# An antibody Fv against NADPH-dependent 7-cyano-7-deazaguanine reductase

A helical tyrosine, approached by all three heavy-chain CDR loops, is the landmark of this site on NADPH-dependent 7-cyano-7-deazaguanine reductase. The structures and binding effects described here are computed, and none has been measured in a laboratory.

Target sequence: MRFDVDGPEAVKPEIIETFPYWYAGSDAVITITTDEFVSVCPWSGLPDFATLTIEYIPGEQCIELKSLKYYLYTWRNVGMFYEHIINKLLQDLVDACAPRWMRITGDFSVRGGLHTKAQVEYGEKPHEKEFRS

Starting Fv: VH: QVQLVESGGGVVQPGRSLRLSCAASGFTFSSYAMHWVRQTPDRGLEWVAIIINSKNISFYADSVKGRFTISRDNYKNTLYLQMNSLRAEDTAVYFCARELDDEDGSIVLAYWGQGTLVTVSS VL: DIQMTQSPSTLSASVGDRVTITCRASQSIRSELAWYQQKPGKAPKLLIYKASNLQTGVPSRFSGSGSGTEFTLTISGLQPDDFVTYYCLQILKPKTFGQGTKVEIK

Here is the predicted structure of the unmutated complex.
């Protein structure tokens, strides 16, 4: 085991803060995009970069962006596979803000000649039912 | 005007402890993550620690983890660095620093104090 | 660790000159790079962040460029106060400064 690679316990979801959403009940989708996400490859210890896209319809709380920045920073030395990273990100953000719907898309850097996109979703987006004809 | 003033540096023997303070003014102290950075002529600038807002969540460079503790008192607008089990390689000028307040959430260090000298020698 | 190597270590120039300082990272840091100016006995002063964004209050003669592993700080038209030391910083992991470039009057 490499001593300079952390496990998932280094991630600190308690950093995430929220603020009251004035328009609860609105179907507005909030989109947060960052290309600064970093974790490490569990095999090599080299940085893994990703573009994350977080889309959500808030319940009663919105995600406070500065705290989200620090939460994402806690990942920088965490060695996890991409598939597990995206699931934990969703889990932590859903737990923090209780959205009506959330989708997280990770566009991970090329590794070994392969490019991985992963997407996870919580809840059901309201407009999808209206277009099922 | 953002102002940061460090104090508490001095000469200490290896294995001893020292506490640095950083008095902050000109901004809402509790709203910002705060950092310590140190500088030596031979190793240059080295980041030491961060404390995130008022939640007592902190991270450390590997070289100081387990020996140094960063803390803050938001009522006094003061940042602290408790340095235990000091070693010769901890000899440096210590700066406190505040992050940039920008729209893209950069974690770059924009505002620095004047520094305080810590010398660890027998 | 990500090693940051600045070049040159020392640069001789005259007032009015255009100079370029280079910083190389041992592995990609994308755009996670800042440039600092430091006068003797003073704290570093932020000039450029995210490789190319000019900090508020910094003169426009300073500019930054690059991404990945190669970054440059350019000073167009050196002024007397610019003959000091410059550092780059990567903020990816762990945070690492370059060794510095001293700009001296010729």
């Amino acid at each position: 085991m490499r001593f300079d690679v952390d496990g998932p316990e280094a991630v600190k979801p308690e950093i995430i803060e929220t603020f009251p959403y004035w328009y609860a009940g609105s179907d507005a989708v909030i989109t947060i995009t960052t290309d600064e996400f970093v974790s490490v490859c569990p095999w090599s210890g080299l940085p893994d970069f990703a573009t994350l896209t977080i889309e959500y319809i808030p319940g009663e709380q919105c995600i406070e962006l500065k705290s989200l920045k620090y939460y994402l920073y806690t990942w920088r030395n965490v060695g996890m596979f991409y598939e597990h990273i995206i699931n934990k990100l969703l889990q932590d953000l859903v737990d923090a803000c209780a959205p009506r719907w959330m989708r997280i898309t990770g566009d991970f850097s090329v590794r070994g000649g392969l490019h991985t996109k992963a997407q996870v979703e919580y809840g059901e987006k309201p407009h999808e039912k209206e277009f099922r004809s | 005007q953002v102002q940061l003033v460090e104090s508490g540096g001095g000469v200490v023997q290896p294995g001893r402890s020292l506490r640095l303070s950083c008095a902050a003014s000109g901004f809402t102290f509790s709203s910002y993550a705060m950092h310590w950075v140190r500088q030596t002529p031979d190793r240059g600038l080295e980041w030491v620690a961060i404390i995130i807002n008022s939640k007592n969540i902190s991270f450390y460079a590997d070289s100081v983890k387990g020996r140094f503790t960063i803390s803050r008192d938001n009522y006094k607008n003061t940042l602290y660095l408790q340095m235990n089990s000091l070693r010769a390689e901890d000899t440096a000028v210590y700066f406190c620093a505040r992050e940039l307040d920008d729209e893209d959430g950069s974690i770059v260090l924009a505002y620095w104090g004047q520094g305080t000298l810590v010398t660890v020698s027998s | 660790d990500i090693q940051m190597t600045q070049s040159p270590s020392t640069l001789s120039a005259s007032v009015g000159d255009r100079v370029t300082i280079t910083c190389r990272a041992s592995q990609s840091i994308r755009s996670e790079l800042a440039w600092y100016q430091q006068k003797p006995g003073k704290a570093p002063k932020l000039l450029i962040y995210k490789a190319s964004n000019l900090q508020t209050g910094v003169p426009s003669r300073f500019s930054g460029s690059g991404s990945g592993t190669e970054f440059t700080l350019t000073i167009s038209g050196l002024q007397p106060d610019d003959f000091v030391t410059y550092y780059c910083l990567q903020i990816l992991k762990p945070k690492t400064f370059g060794q510095g470039t001293k700009v001296e009057i010729k």

Numbering is sequential along each chain. Antibody residues are marked heavy or light, and unmarked residues belong to the target.

Initially, heavy A33 and heavy I52 lie against that tyrosine, Y70, while heavy E99 hydrogen-bonds to it and pairs with K69. Light L92 covers a hydrophobic patch of V38, P47 and F49. Each mutant is made from, and compared with, the best design so far: the parent sequence.

## The hydrophobic flanks

The first mutant, S to A at heavy position 106 with Q to V at light position 27, is predicted to boost binding. The glutamine touches P47, whereas valine meets both L46 and P47, a plausible match for this nonpolar surface. Heavy 106 merely goes from grazing K69 to grazing E36, though neighbouring heavy I107 gains contact with Y70. Either swap could contribute, and both enter the parent sequence.

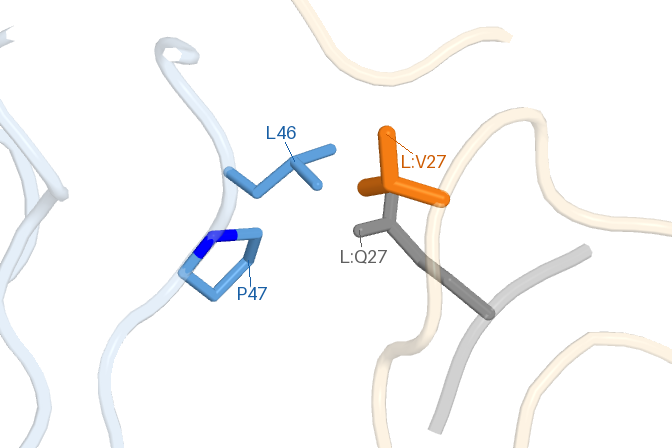
Q to V at light position 27 beside L46 and P47, with the old side chain gray, the new one orange and target residues blue. The close-ups each come from a single predicted structure, whose polar contacts are dashed; only those that persist from model to model count as bonds in the text.

Combining I to W at heavy position 57 with R to M at light position 30 is predicted to impair binding. Tryptophan keeps K12 and I15 but loses E14, while methionine rests on F49 as arginine does. The added bulk apparently buys nothing, although the cost cannot be assigned to one swap.

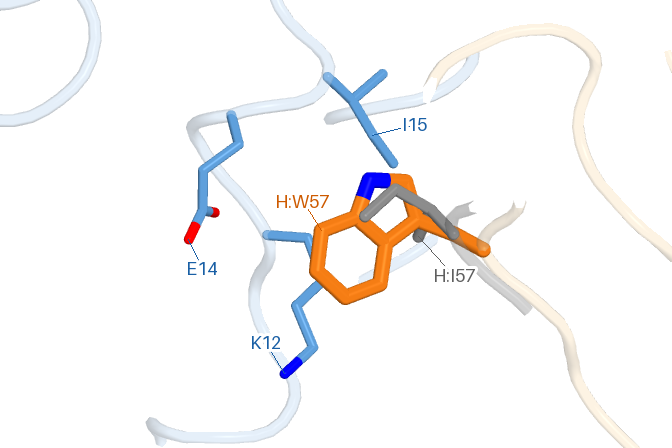
I to W at heavy position 57, with K12, E14 and I15.

## The CDR3 loops

Swapping D to E at heavy position 104 and G to S at heavy position 105 leaves predicted binding about the same. The acid at heavy 104 no longer crowds the like-charged E36, and serine hydrogen-bonds to E36 as the glycine backbone does. Easing that repulsion brings no evident benefit, and the parent sequence stays.

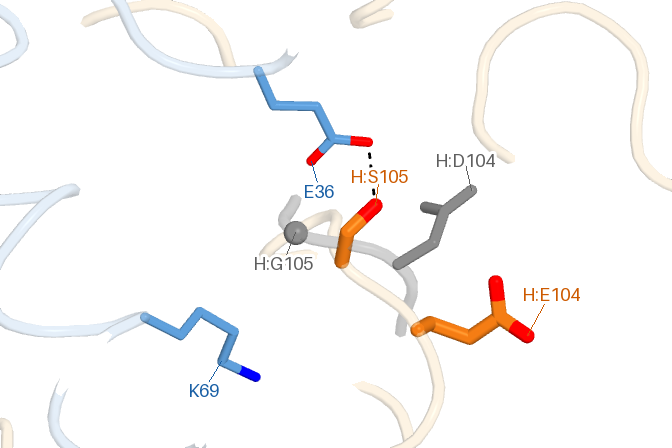
D to E at heavy position 104 and G to S at heavy position 105, with E36 and K69.

A mutant with I to S at heavy position 107 and L to Y at light position 92 is expected to be a far weaker binder. In the parent, the isoleucine lies across Y70 and Y73, and the leucine covers V38, P47 and F49. The mutant cannot be placed reliably on the target, so lost packing from serine and crowding from tyrosine are only conjectures.

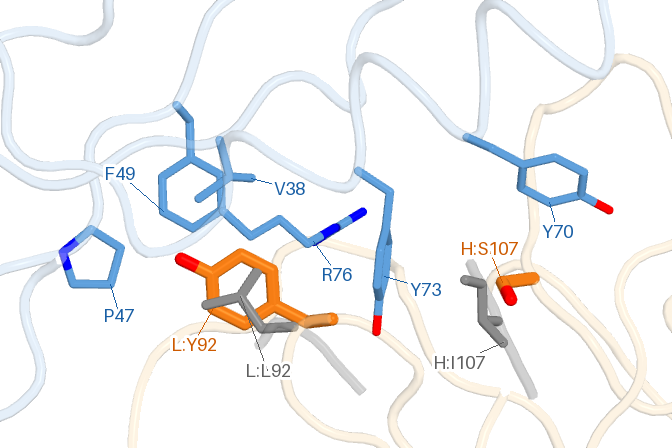
L to Y at light position 92 and I to S at heavy position 107, with V38, P47, F49, Y70 and Y73.

Changing I to L at both heavy position 107 and light position 91 makes little difference in silico. Heavy L107 still spans both tyrosines, and light 91 bonds to R76 through its backbone either way. The isomers seem to preserve the essentials, but neither is carried forward.

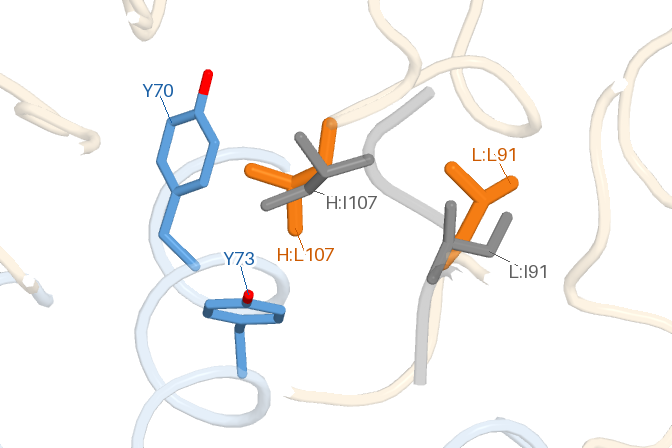
I to L at heavy position 107 and light position 91, with Y70 and Y73.

## Along the helix bearing Y70

Together, S to D at heavy position 31 and I to R at heavy position 52 are predicted to diminish binding sharply. The parent's serine bonds to K66 through its backbone, and its isoleucine contacts I15 and Y70. A long, charged arginine may suit that nonpolar spot poorly, but there is no trustworthy model of the mutant complex to check.

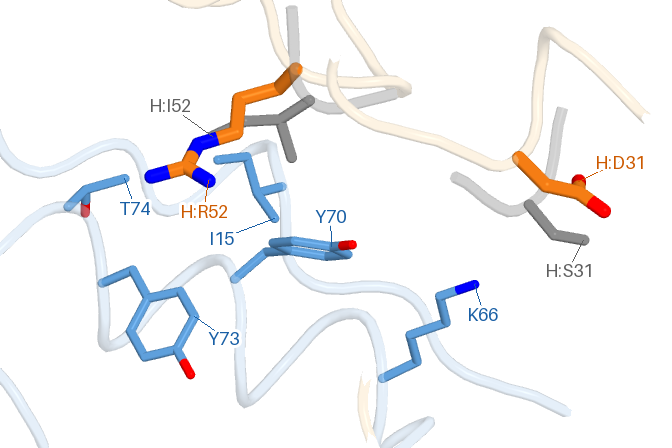
I to R at heavy position 52 and S to D at heavy position 31, with I15, K66, Y70, Y73 and T74.

The mutant pairing I to L at heavy position 107 with K to S at light position 93 underperforms in silico. Serine hydrogen-bonds to R76 but gives up lysine's hold on N77, and the leucine keeps only Y73. Since that leucine is tolerated in its earlier pairing, suspicion falls on the short serine.

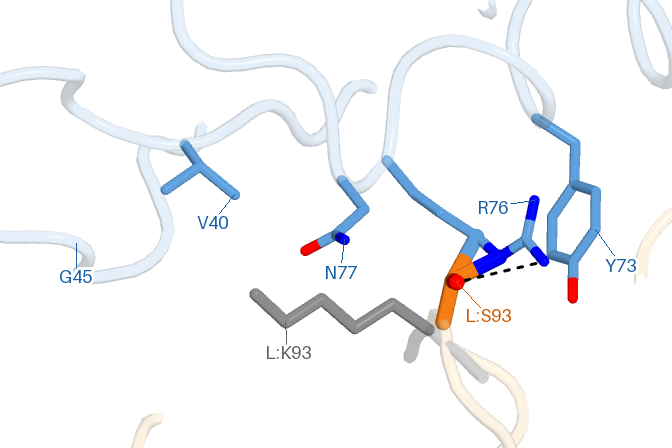
K to S at light position 93, with Y73, R76 and N77.

With S to D at heavy position 31 and N to R at heavy position 53, predicted binding is essentially unchanged. Where asparagine only brushes I15, arginine forms salt bridges with E17 and E64 and leans on Y70. However, it also approaches positively charged K66, and heavy 31 loses its backbone bond to that lysine. Gains and losses may cancel, and the parent stands.

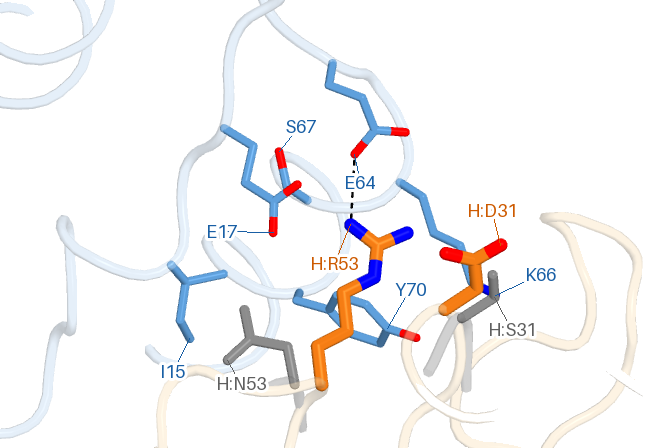
N to R at heavy position 53 and S to D at heavy position 31, with E17, E64, K66 and Y70.

Next, Y to N at heavy position 32 with I to L at heavy position 107 performs on a par with the parent in silico and is set aside. Asparagine turns a glancing contact with K66 into a hydrogen bond. Perhaps offsetting this, heavy 107 loses Y70 and light K95 loses its bond to Y73.

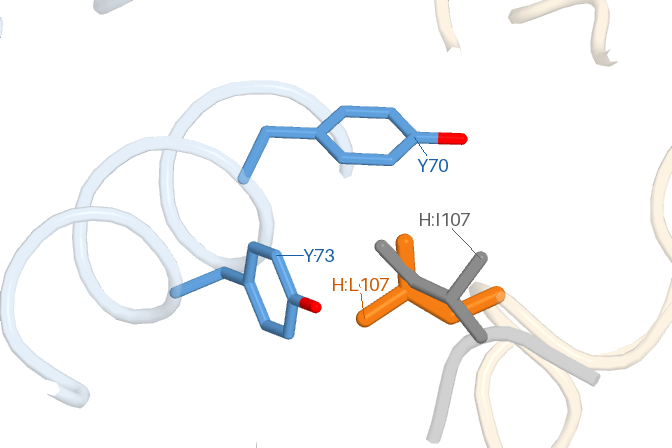
I to L at heavy position 107, with Y70 and Y73.

Swapping S to I at heavy position 31 and E to L at heavy position 99 is predicted to impair binding severely. Leucine still touches Y70 but cannot hydrogen-bond to it as glutamate does. The bonds from heavy 31 to K66 and light K95 to Y73 also disappear. This helix appears to need polar partners as well as packing, though the two swaps are not separated.

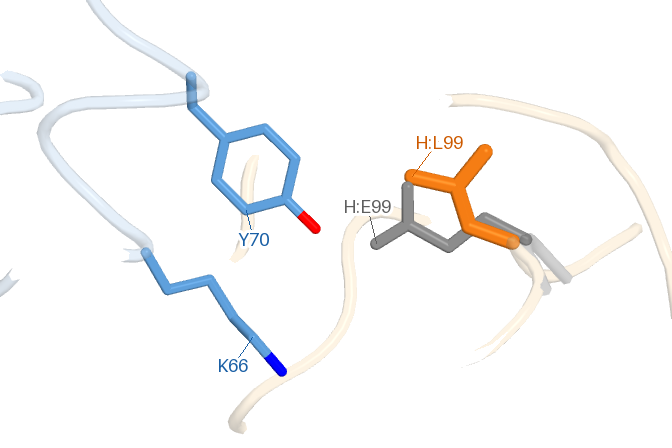
E to L at heavy position 99, with K66 and Y70.

## Around N77 and I15

Introducing D to K at heavy position 104 and K to R at light position 93 has little predicted effect, so neither is kept. The new lysine removes an acid near E36 but finds no lasting partner. Arginine retains R76 and N77, adding V40 and a bond to the G45 backbone. Heavy E99 and heavy I107 meanwhile lose packing against Y70, possibly cancelling the gain.

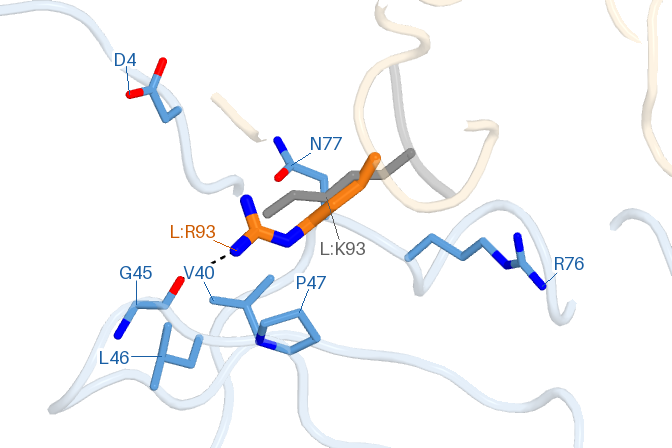
K to R at light position 93, with V40, G45, R76 and N77.

The mutant with I to V at heavy position 57 and K to Q at light position 93 is expected to be a stronger binder. Valine keeps K12 and I15 while releasing E14. Glutamine still reaches N77, and its neutral amide offers Y73 a hydrogen bond. Elsewhere, heavy I50 meets Y73 and heavy D102 pairs with K66. A better grip on the helix may explain the result, and both swaps join the parent sequence.

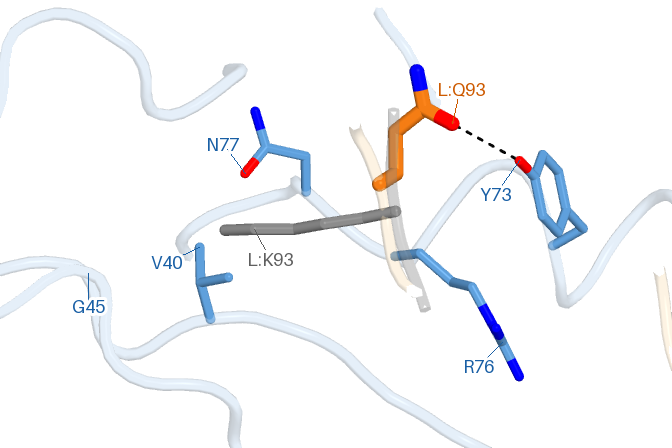
K to Q at light position 93, with Y73, R76 and N77.

Predicted binding holds level with S to K at heavy position 54 and G to V at heavy position 105, and the parent is retained. Unlike the unengaged serine, lysine reaches I15 and Y70 and forms a salt bridge with E17, while valine only skims K69. Losing the bridge from heavy E99 to K69 may offset these additions.

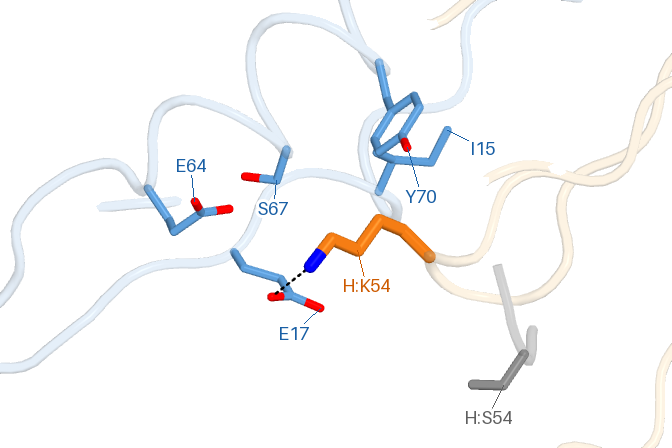
S to K at heavy position 54, with I15, E17 and Y70, the old binder overlaid on the new pose.

## Around E36, R76 and F49

Pairing D to G at heavy position 104 with I to L at light position 91 is predicted to improve binding, and both swaps are carried forward. Their own contacts do not explain why: heavy 104 remains marginal, and light 91 keeps its backbone bond to R76. Glycine's flexibility might help neighbouring heavy G105, which gains a backbone bond to E36.

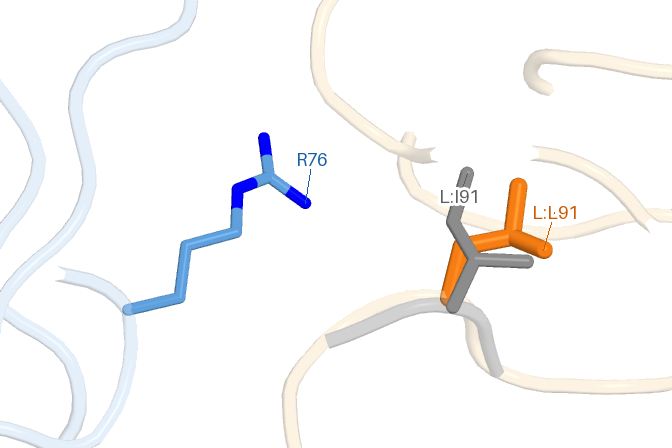
I to L at light position 91, with R76.

A mutant carrying R to M at light position 30 and L to V at light position 92 underperforms in silico. Methionine stays on F49 but lacks arginine's hydrogen bond to the D35 backbone. The shorter valine keeps P47 and F49 but no longer reaches V38. Either loss could account for the decline.

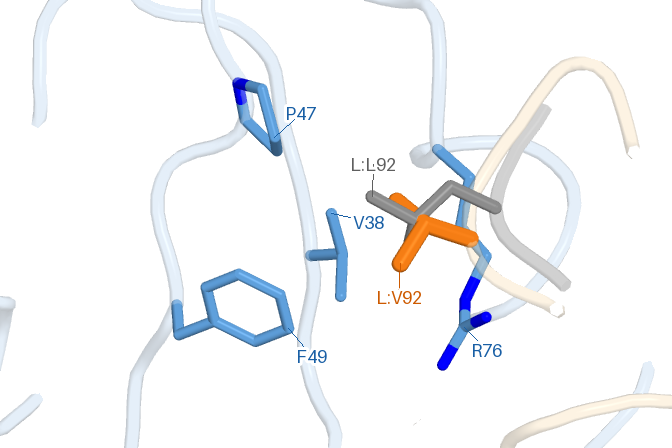
L to V at light position 92, with V38, P47, F49 and R76.

## The CDR-H1 and CDR-H2 edge

Swapping S to Q at heavy position 31 and V to I at heavy position 57 is about neutral in silico, leaving the parent in place. Heavy 31 keeps its backbone bonds to K66 and Y70, and isoleucine regains E14. This tolerated reversal hints that light Q93 matters more than heavy V57 in their earlier joint gain.

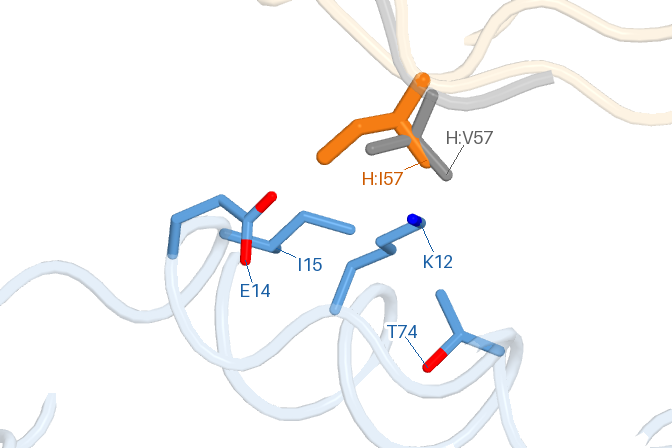
V to I at heavy position 57, with K12, E14, I15 and T74.

## The whole interface

The best design is expected to be a far stronger binder than the starting Fv. It carries heavy V57, heavy G104 and heavy A106, with light V27, light L91 and light Q93.

Final Fv: VH: QVQLVESGGGVVQPGRSLRLSCAASGFTFSSYAMHWVRQTPDRGLEWVAIIINSKNVSFYADSVKGRFTISRDNYKNTLYLQMNSLRAEDTAVYFCARELDDEGGAIVLAYWGQGTLVTVSS VL: DIQMTQSPSTLSASVGDRVTITCRASVSIRSELAWYQQKPGKAPKLLIYKASNLQTGVPSRFSGSGSGTEFTLTISGLQPDDFVTYYCLQLLQPKTFGQGTKVEIK

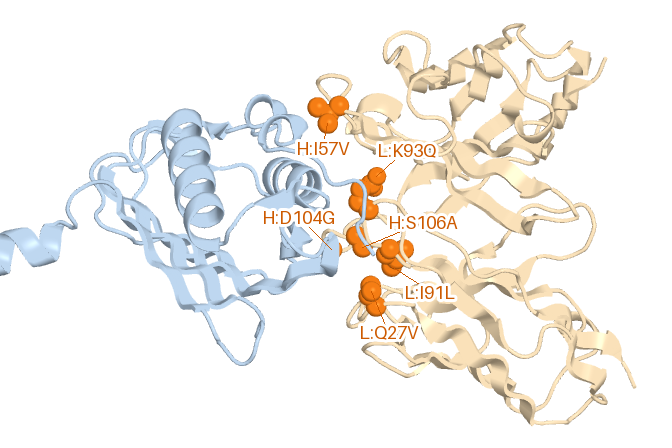
The final complex, with the target pale blue, the binder pale orange and side chains that differ from the start as orange spheres.

Because every swap comes paired, preferences at single positions are inferences. Around Y70 and Y73, the predictions favor aliphatic side chains at heavy 52 and heavy 107, with glutamate at heavy 99 to engage Y70 and K69. At light 93 they favor a polar residue long enough to reach N77, especially glutamine.

Over the strand patch, they favor leucine at light 92, a small hydrophobe at light 27, and arginine at light 30 to combine packing with hydrogen bonding. Valine or isoleucine suits heavy 57, and glycine suits heavy 104.

The predictions argue against bulky aromatics at light 92 or heavy 57, arginine at heavy 52, and shortened side chains at heavy 107, light 92 or light 93. They also disfavor nonpolar replacements at heavy 99 or light 30. Extra salt bridges toward E17 and E64 bring no net predicted gain, so preserving the contacts with the two tyrosines and the hydrophobic patch comes first.